Researcher: What is the target?

Modeller: It is an ATP-binding cassette sub-family G member 4-like protein from the ant Dinoponera quadriceps, possibly just one domain. The site is a mostly helical, hydrophobic patch bordered by charged side chains. All structures and binding effects here are computed with a model, not measured.

Researcher: The target sequence is: MSCYVMQENVVQPNLTVIEAMTFAADLKLGKRKSRFEKCVIIDEILNTLRLSASRNTTSEKLSGGEKKRLMIALELVNNPPIIFLDEPTR

The starting 70-residue minibinder is: SPEEEDIRILDYIADVYIYIRKKIAEGASIEELVRIYEKALKKLKKMPGDKRKFRIAKRVLKNALVKRAQ

Here is the predicted structure of the unmutated complex.
């Protein structure tokens, strides 16, 4: 069986949703995005995935569905849609 | 309700994402992964809810496929 490499989407169980998203944004987007831009991206992702109400809940206390949606949220941080929406190109 | 529809769509996207990651770990071919992706998008098209969720699904699921294609 071939080996595979896990992605960096490891969530510490004691981190809140917003802490996990902020850490992921710092790691994946680095200095390419300002703190303000990262906050905007995170807020939009959490709103779209119905996680805004749980932003201050630790990941271990999330429901199973919320944990799944947080996993998606972390994946989106790596390649976020521009203000979401149909990143139109010229 | 609209909220319940959105959650149902997001849960389905999450389930597909997890399944794709499992299949990648099992060594699934790119062709198999593309079939899973296309079937998921087809089902999402039939579900009621905010069409913005389709764009989210495409982004999330395609990201998984691109990593496998490397």

It meets the target through helices 1 and 3. What happens when binder Asp11 goes to Asn?

Modeller: Asp11, in helix 1, forms a salt bridge with target Arg69. Predicted affinity rises, and this mutant becomes the template for further changes. Asn11 hydrogen-bonds to the same arginine, so a neutral partner seems sufficient. Binder Ile7 and Tyr17 also gain packing on target Arg50 and Ile72, respectively, which may contribute.

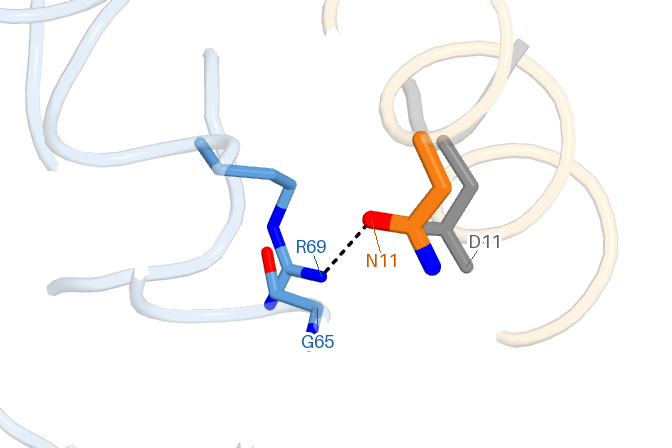
Asp11 to Asn near target Gly65 and Arg69, with the old side chain gray, the new one orange and target residues blue. Here and below, any dashes link polar atoms that lie close in one sampled model; the text follows the consensus of the predictions, so the two can differ.

Researcher: And binder Ile56 to Glu?

Modeller: Ile56, in helix 3, rests against target Thr48. The mutation is predicted to be very harmful, and the template stays. No reliable complex emerges. A charge may be hard to accommodate beside the hydrophobic patch in this arrangement.

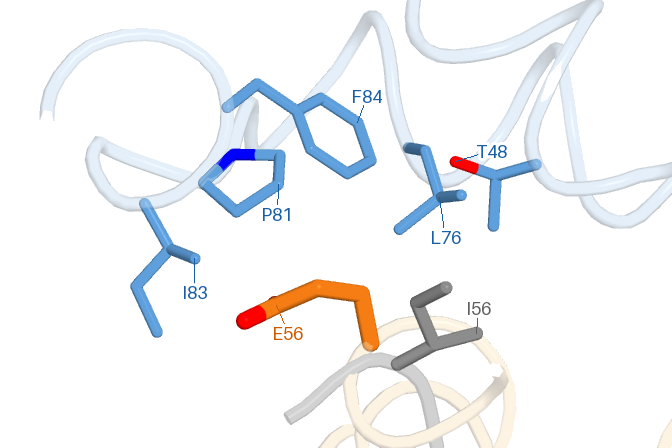
Ile56 to Glu, with target Thr48, Leu76, Pro81, Ile83 and Phe84.

Researcher: What about binder Asp15 to Pro?

Modeller: Asp15 lies against target Lys68 and forms a salt bridge with it. Predicted affinity falls steeply, with no convincing placement of the binder, so Asp stays. Proline removes the charge and lacks the backbone NH that a helix needs, so it probably distorts helix 1 too.

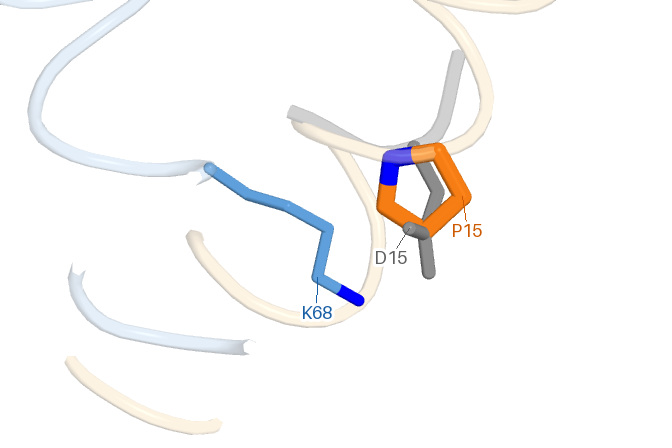
Asp15 to Pro, laid onto the template's pose beside target Lys68.

Researcher: How does binder Ala57 to Ile fare?

Modeller: Ala57, in helix 3, has no consistent contact with the target. The change is predicted to boost binding and joins the template. Ile57 reaches target Thr48 and Leu49, plausibly filling space that alanine leaves empty. Binder Leu10 and Phe54 now touch target Arg50, while binder Arg52 and Ile56 lose hold of target Thr48.

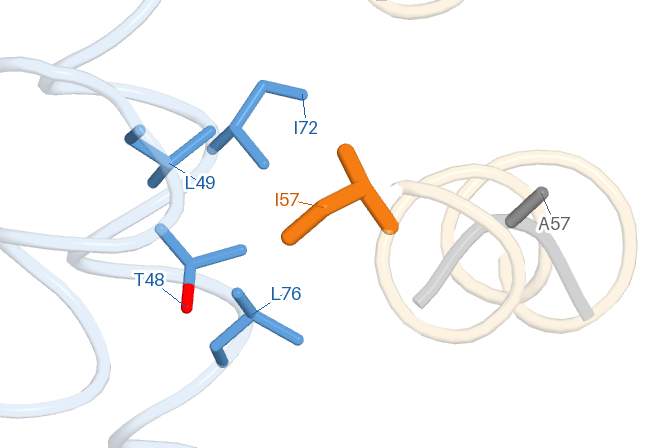
Ala57 to Ile, with target Thr48, Leu49, Ile72 and Leu76.

Researcher: Suppose the binder takes Asp6 to Glu, Leu10 to Gly and Ile56 to Glu together.

Modeller: In helix 1, Asp6 pairs with target Arg50, and Leu10 covers target Leu49, Arg50 and Arg69. Ile56 now sits on target Pro81, Ile83 and Phe84. The combination is predicted to diminish binding severely and is dropped. The binder finds no dependable position. Losing hydrophobic side chains from both helices could explain that, but no single mutation can be blamed.

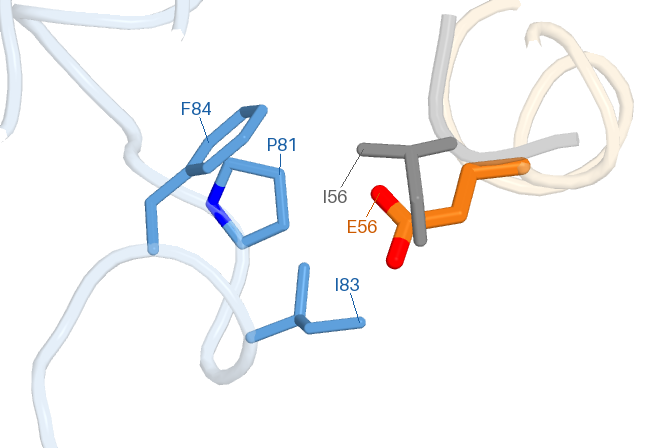
Ile56 to Glu, laid onto the template's pose near target Pro81, Ile83 and Phe84.

Researcher: What about Arg55 to Leu, Ile56 to Glu and Val60 to Thr, all in binder helix 3?

Modeller: Arg55 has no stable target contact, Ile56 touches target Pro81, Ile83 and Phe84, and Val60 touches target Ile72, Glu75 and Leu76. Predicted affinity rises, and all three enter the template.

The binder shifts. Leu55 stays off the target, Glu56 leans on target Ile83, and Thr60 meets target Leu76 and Asn79. Binder Ile57 trades target Leu49 for Leu76, and binder Leu61 reaches target Ile72 and Glu75. The shift may let Ile57 and Leu61 cover the hydrophobic patch while polar residues take its edge. Glu56 is thus tolerated in this company, though the credit cannot be divided.

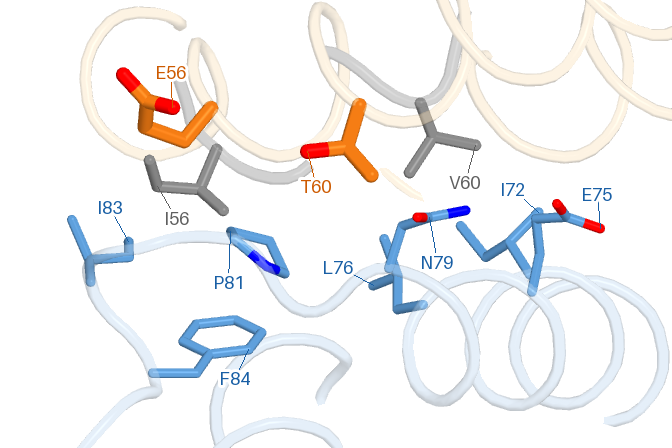
Val60 to Thr and Ile56 to Glu, with target Ile72, Glu75, Leu76, Asn79 and Ile83.

Researcher: And binder Arg21 to Met?

Modeller: Arg21, in helix 1, hydrogen-bonds to target Asn9. The swap is predicted to be harmless but no real gain, so the template keeps Arg. Met21 only grazes target Gln7, and binder Thr60 picks up target Pro81. That peripheral hydrogen bond appears dispensable.

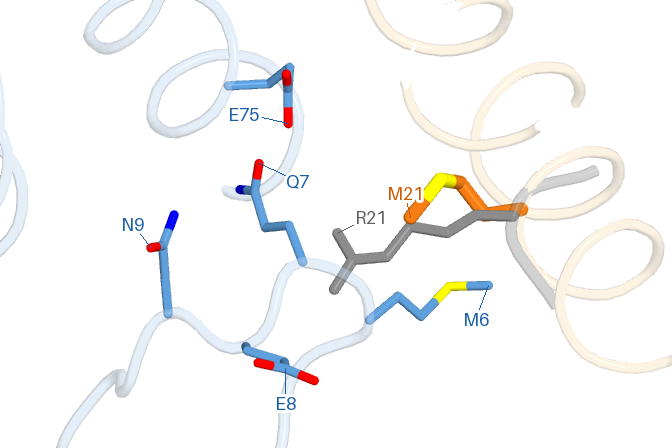
Arg21 to Met, with target Gln7, Glu8 and Asn9.

Researcher: What does binder Lys42 to Glu do?

Modeller: Lys42 is in helix 2, with no lasting target contact. Predicted affinity is essentially unchanged, and the mutation is left out. Glu42 is also clear of the target, probably too far away for the charge reversal to matter.

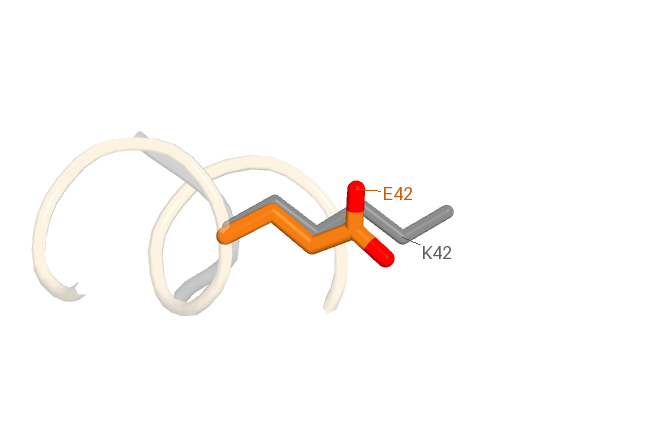
Lys42 to Glu, with no target residue close enough to draw.

Researcher: What if the binder combines Asp6 to Glu, Leu10 to Gly and Lys62 to Phe?

Modeller: Asp6 lies on target Arg50 in a salt bridge, Leu10 touches target Leu49 and Arg69, and Lys62, in helix 3, has no regular partner. This mutant is predicted to be very harmful, so the template stands. It gives no trustworthy complex. Losing the leucine is a possible cause, but the other changes are confounded with it.

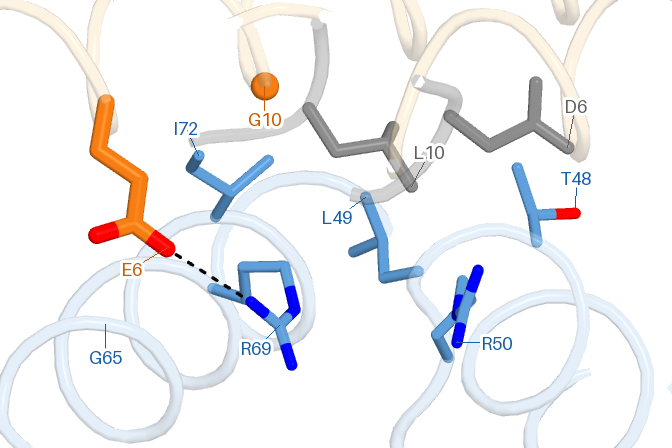
Leu10 to Gly and Asp6 to Glu, with target Leu49, Arg50 and Arg69.

Researcher: And binder Leu10 to Gly alone?

Modeller: That removes the side chain resting on target Leu49 and Arg69. Predicted affinity drops sharply, no credible pose remains, and the template is unchanged. Glycine gives up packing and tends to destabilize helices, and this template apparently cannot absorb the cost.

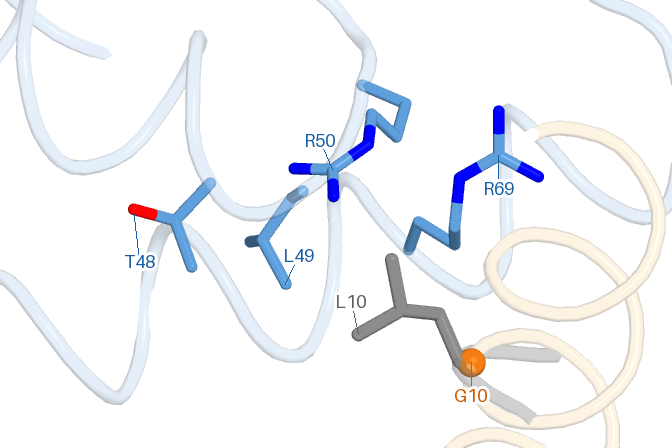
Leu10 to Gly, laid onto the template's pose near target Thr48, Leu49, Arg50 and Arg69.

Researcher: How about binder Leu10 to Gly with Lys58 to Leu?

Modeller: Leu10 has those same partners, and Lys58, in helix 3, has no persistent target contact. The pair is predicted to be helpful and forms the new template.

Gly10 merely brushes target Leu49, Arg69 and Ile72, and Leu58 stays off the interface. Binder Glu3, Ile13 and Tyr17 gain packing on target Arg50, Ile72 and Met71, respectively, and binder Lys53 is no longer near the like charge of target Arg50. Since Gly10 alone is predicted to be harmful, Leu58 makes the difference in this background. Its contacts don't explain how, but it may alter the packing of the binder's own helices.

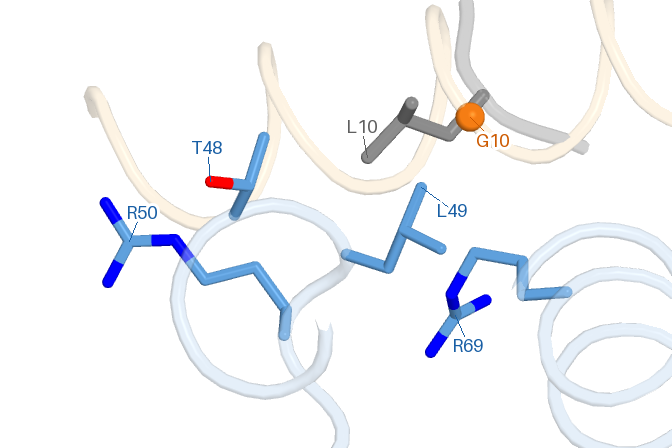
Leu10 to Gly, with target Thr48, Leu49, Arg50 and Arg69.

Researcher: What follows from binder Gly10 to Met?

Modeller: Gly10 only skims target Leu49, Arg69 and Ile72. Methionine is predicted to diminish binding greatly, so Gly stays. Met10 does pack on target Leu49, Arg50 and Arg69, but binder Asp6 and Ile7 lose packing on target Arg50 and Arg69, respectively, and binder Lys53 loses its salt bridge to target Glu44. Although leucine fits earlier templates, this one may sit too snugly for a long side chain.

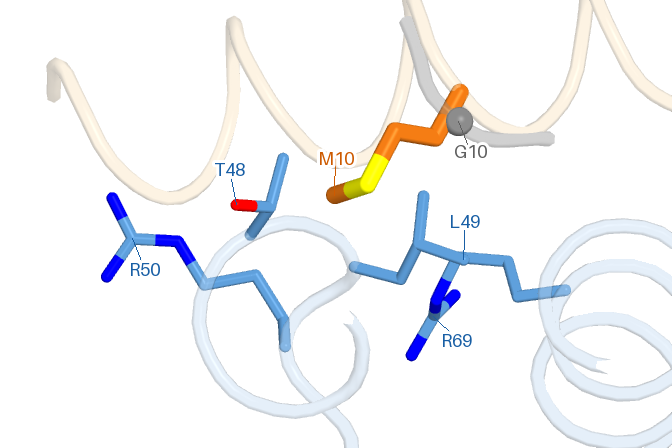
Gly10 to Met, with target Thr48, Leu49, Arg50 and Arg69.

Researcher: And Glu3 to Gln with Tyr17 to Asn, in binder helix 1?

Modeller: Glu3 touches target Arg50. Tyr17 spreads over target Met71, Ile72 and Glu75, hydrogen-bonding to that glutamate. Predicted affinity falls, and neither change is kept. Gln3 still meets target Arg50, but Asn17 retains only target Ile72. Binder Ile18 also loses target Met71, and binder Arg68 its salt bridge to target Glu75. The missing ring is the likelier cause, though it isn't isolated.

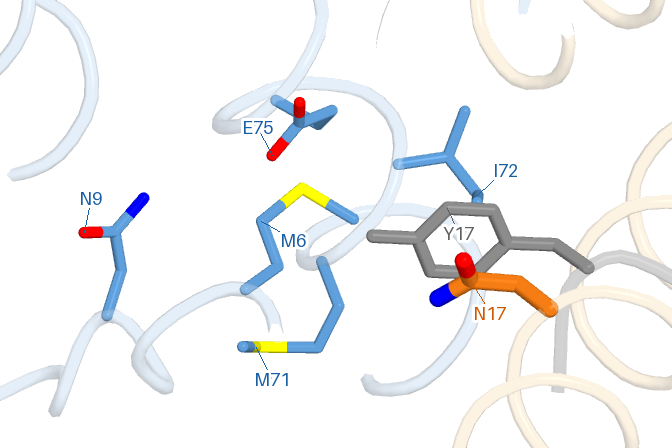
Tyr17 to Asn, with target Met71, Ile72 and Glu75.

Researcher: What about binder Glu3 to Tyr, Ile57 to Glu and Val66 to Lys?

Modeller: Glu3 rests on target Arg50, Ile57 on target Leu76 and Phe84, and Val66, in helix 3, has no firm target contact. Together they are predicted to be very harmful, and the template holds. No well-defined complex forms. Burying Glu57 against hydrophobic residues is my main suspect, but the others may contribute.

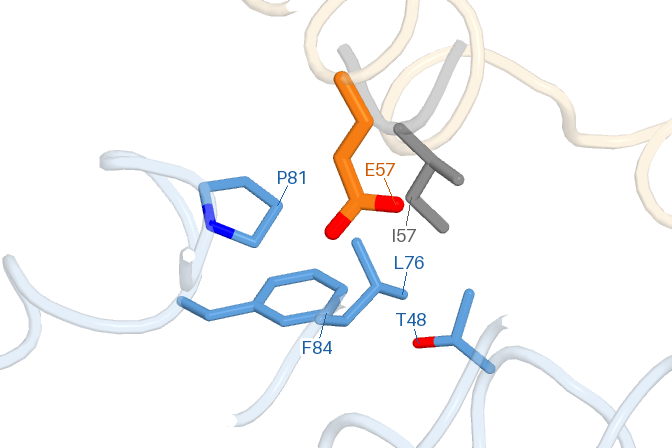
Ile57 to Glu, laid onto the template's pose near target Thr48, Leu76, Pro81 and Phe84.

Researcher: And binder Ala14 to Leu with Tyr17 to His?

Modeller: Ala14, in helix 1, nestles against target Lys68 and Ile72, while Tyr17 covers target Met71, Ile72 and Glu75. Predicted affinity plunges, leaving no reliable pose, and both are discarded. Leucine may crowd a tight spot, and histidine may not match tyrosine's reach. Either or both could be responsible.

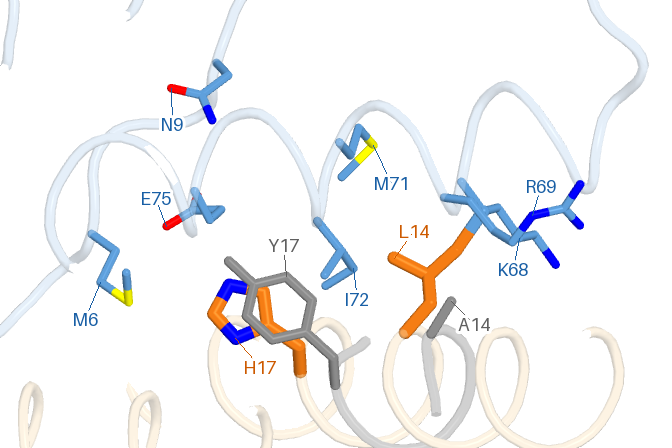
Tyr17 to His and Ala14 to Leu, with target Lys68, Met71, Ile72 and Glu75.

Researcher: How does binder Asp15 to Pro behave in the current template?

Modeller: Asp15 still forms its salt bridge with target Lys68. Proline is again predicted to diminish binding severely, so Asp remains. The binder has no settled position, probably reflecting the same lost charge and disrupted helix.

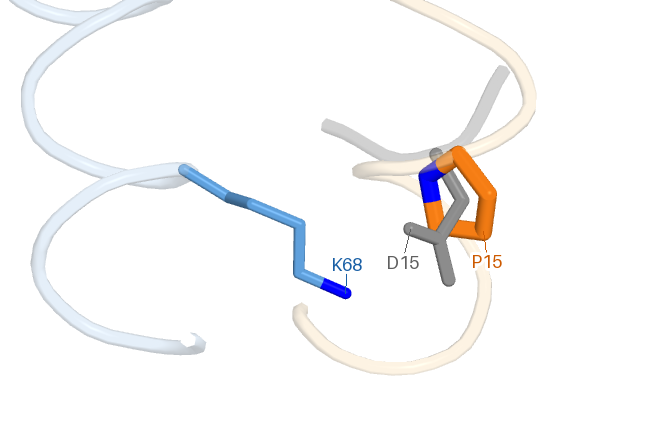
Asp15 to Pro, laid onto the current template's pose beside target Lys68.

Researcher: Which design is best overall?

Modeller: It is the template carrying Leu10 to Gly, Asp11 to Asn, Arg55 to Leu, Ile56 to Glu, Ala57 to Ile, Lys58 to Leu and Val60 to Thr. Its predicted affinity is far above that of the start, and its interface is modelled with confidence.

Its sequence is: SPEEEDIRIGNYIADVYIYIRKKIAEGASIEELVRIYEKALKKLKKMPGDKRKFLEILRTLKNALVKRAQ

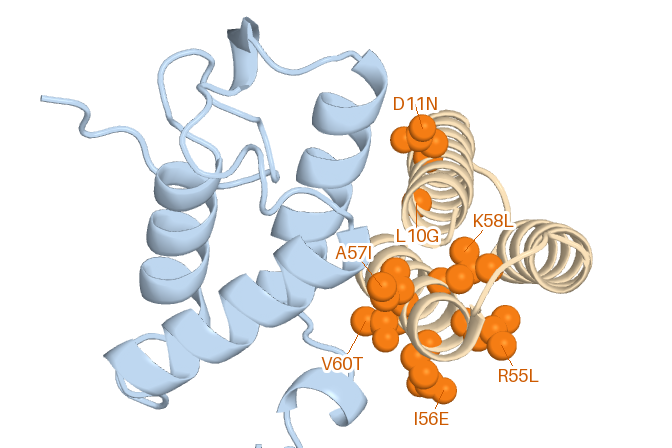
The final complex, with the target pale blue, the binder pale orange and side chains that differ from the start as orange spheres.

Researcher: What does this target want from a binder?

Modeller: The predictions favor hydrophobic cover for target Met71, Ile72, Leu76 and Phe84, supplied by binder Ile13, Tyr17, Ile18, Ile57 and Leu61. They seem to prefer a small residue at binder position 14, and at 17 a ring that can also hydrogen-bond to target Glu75.

Around the rim, they favor polar partners: binder Asp6 for target Arg50, neutral Asn11 for target Arg69, Asp15 for target Lys68, Lys53 for target Glu44, and Arg68 for target Glu75.

They argue against proline in the middle of helix 1 and, less certainly, against charge at binder position 57 or bulk at 14. Other choices depend on context. Binder Glu56 is favored only alongside Leu55 and Thr60, and Gly10 only with Leu58, after which methionine at position 10 is best avoided.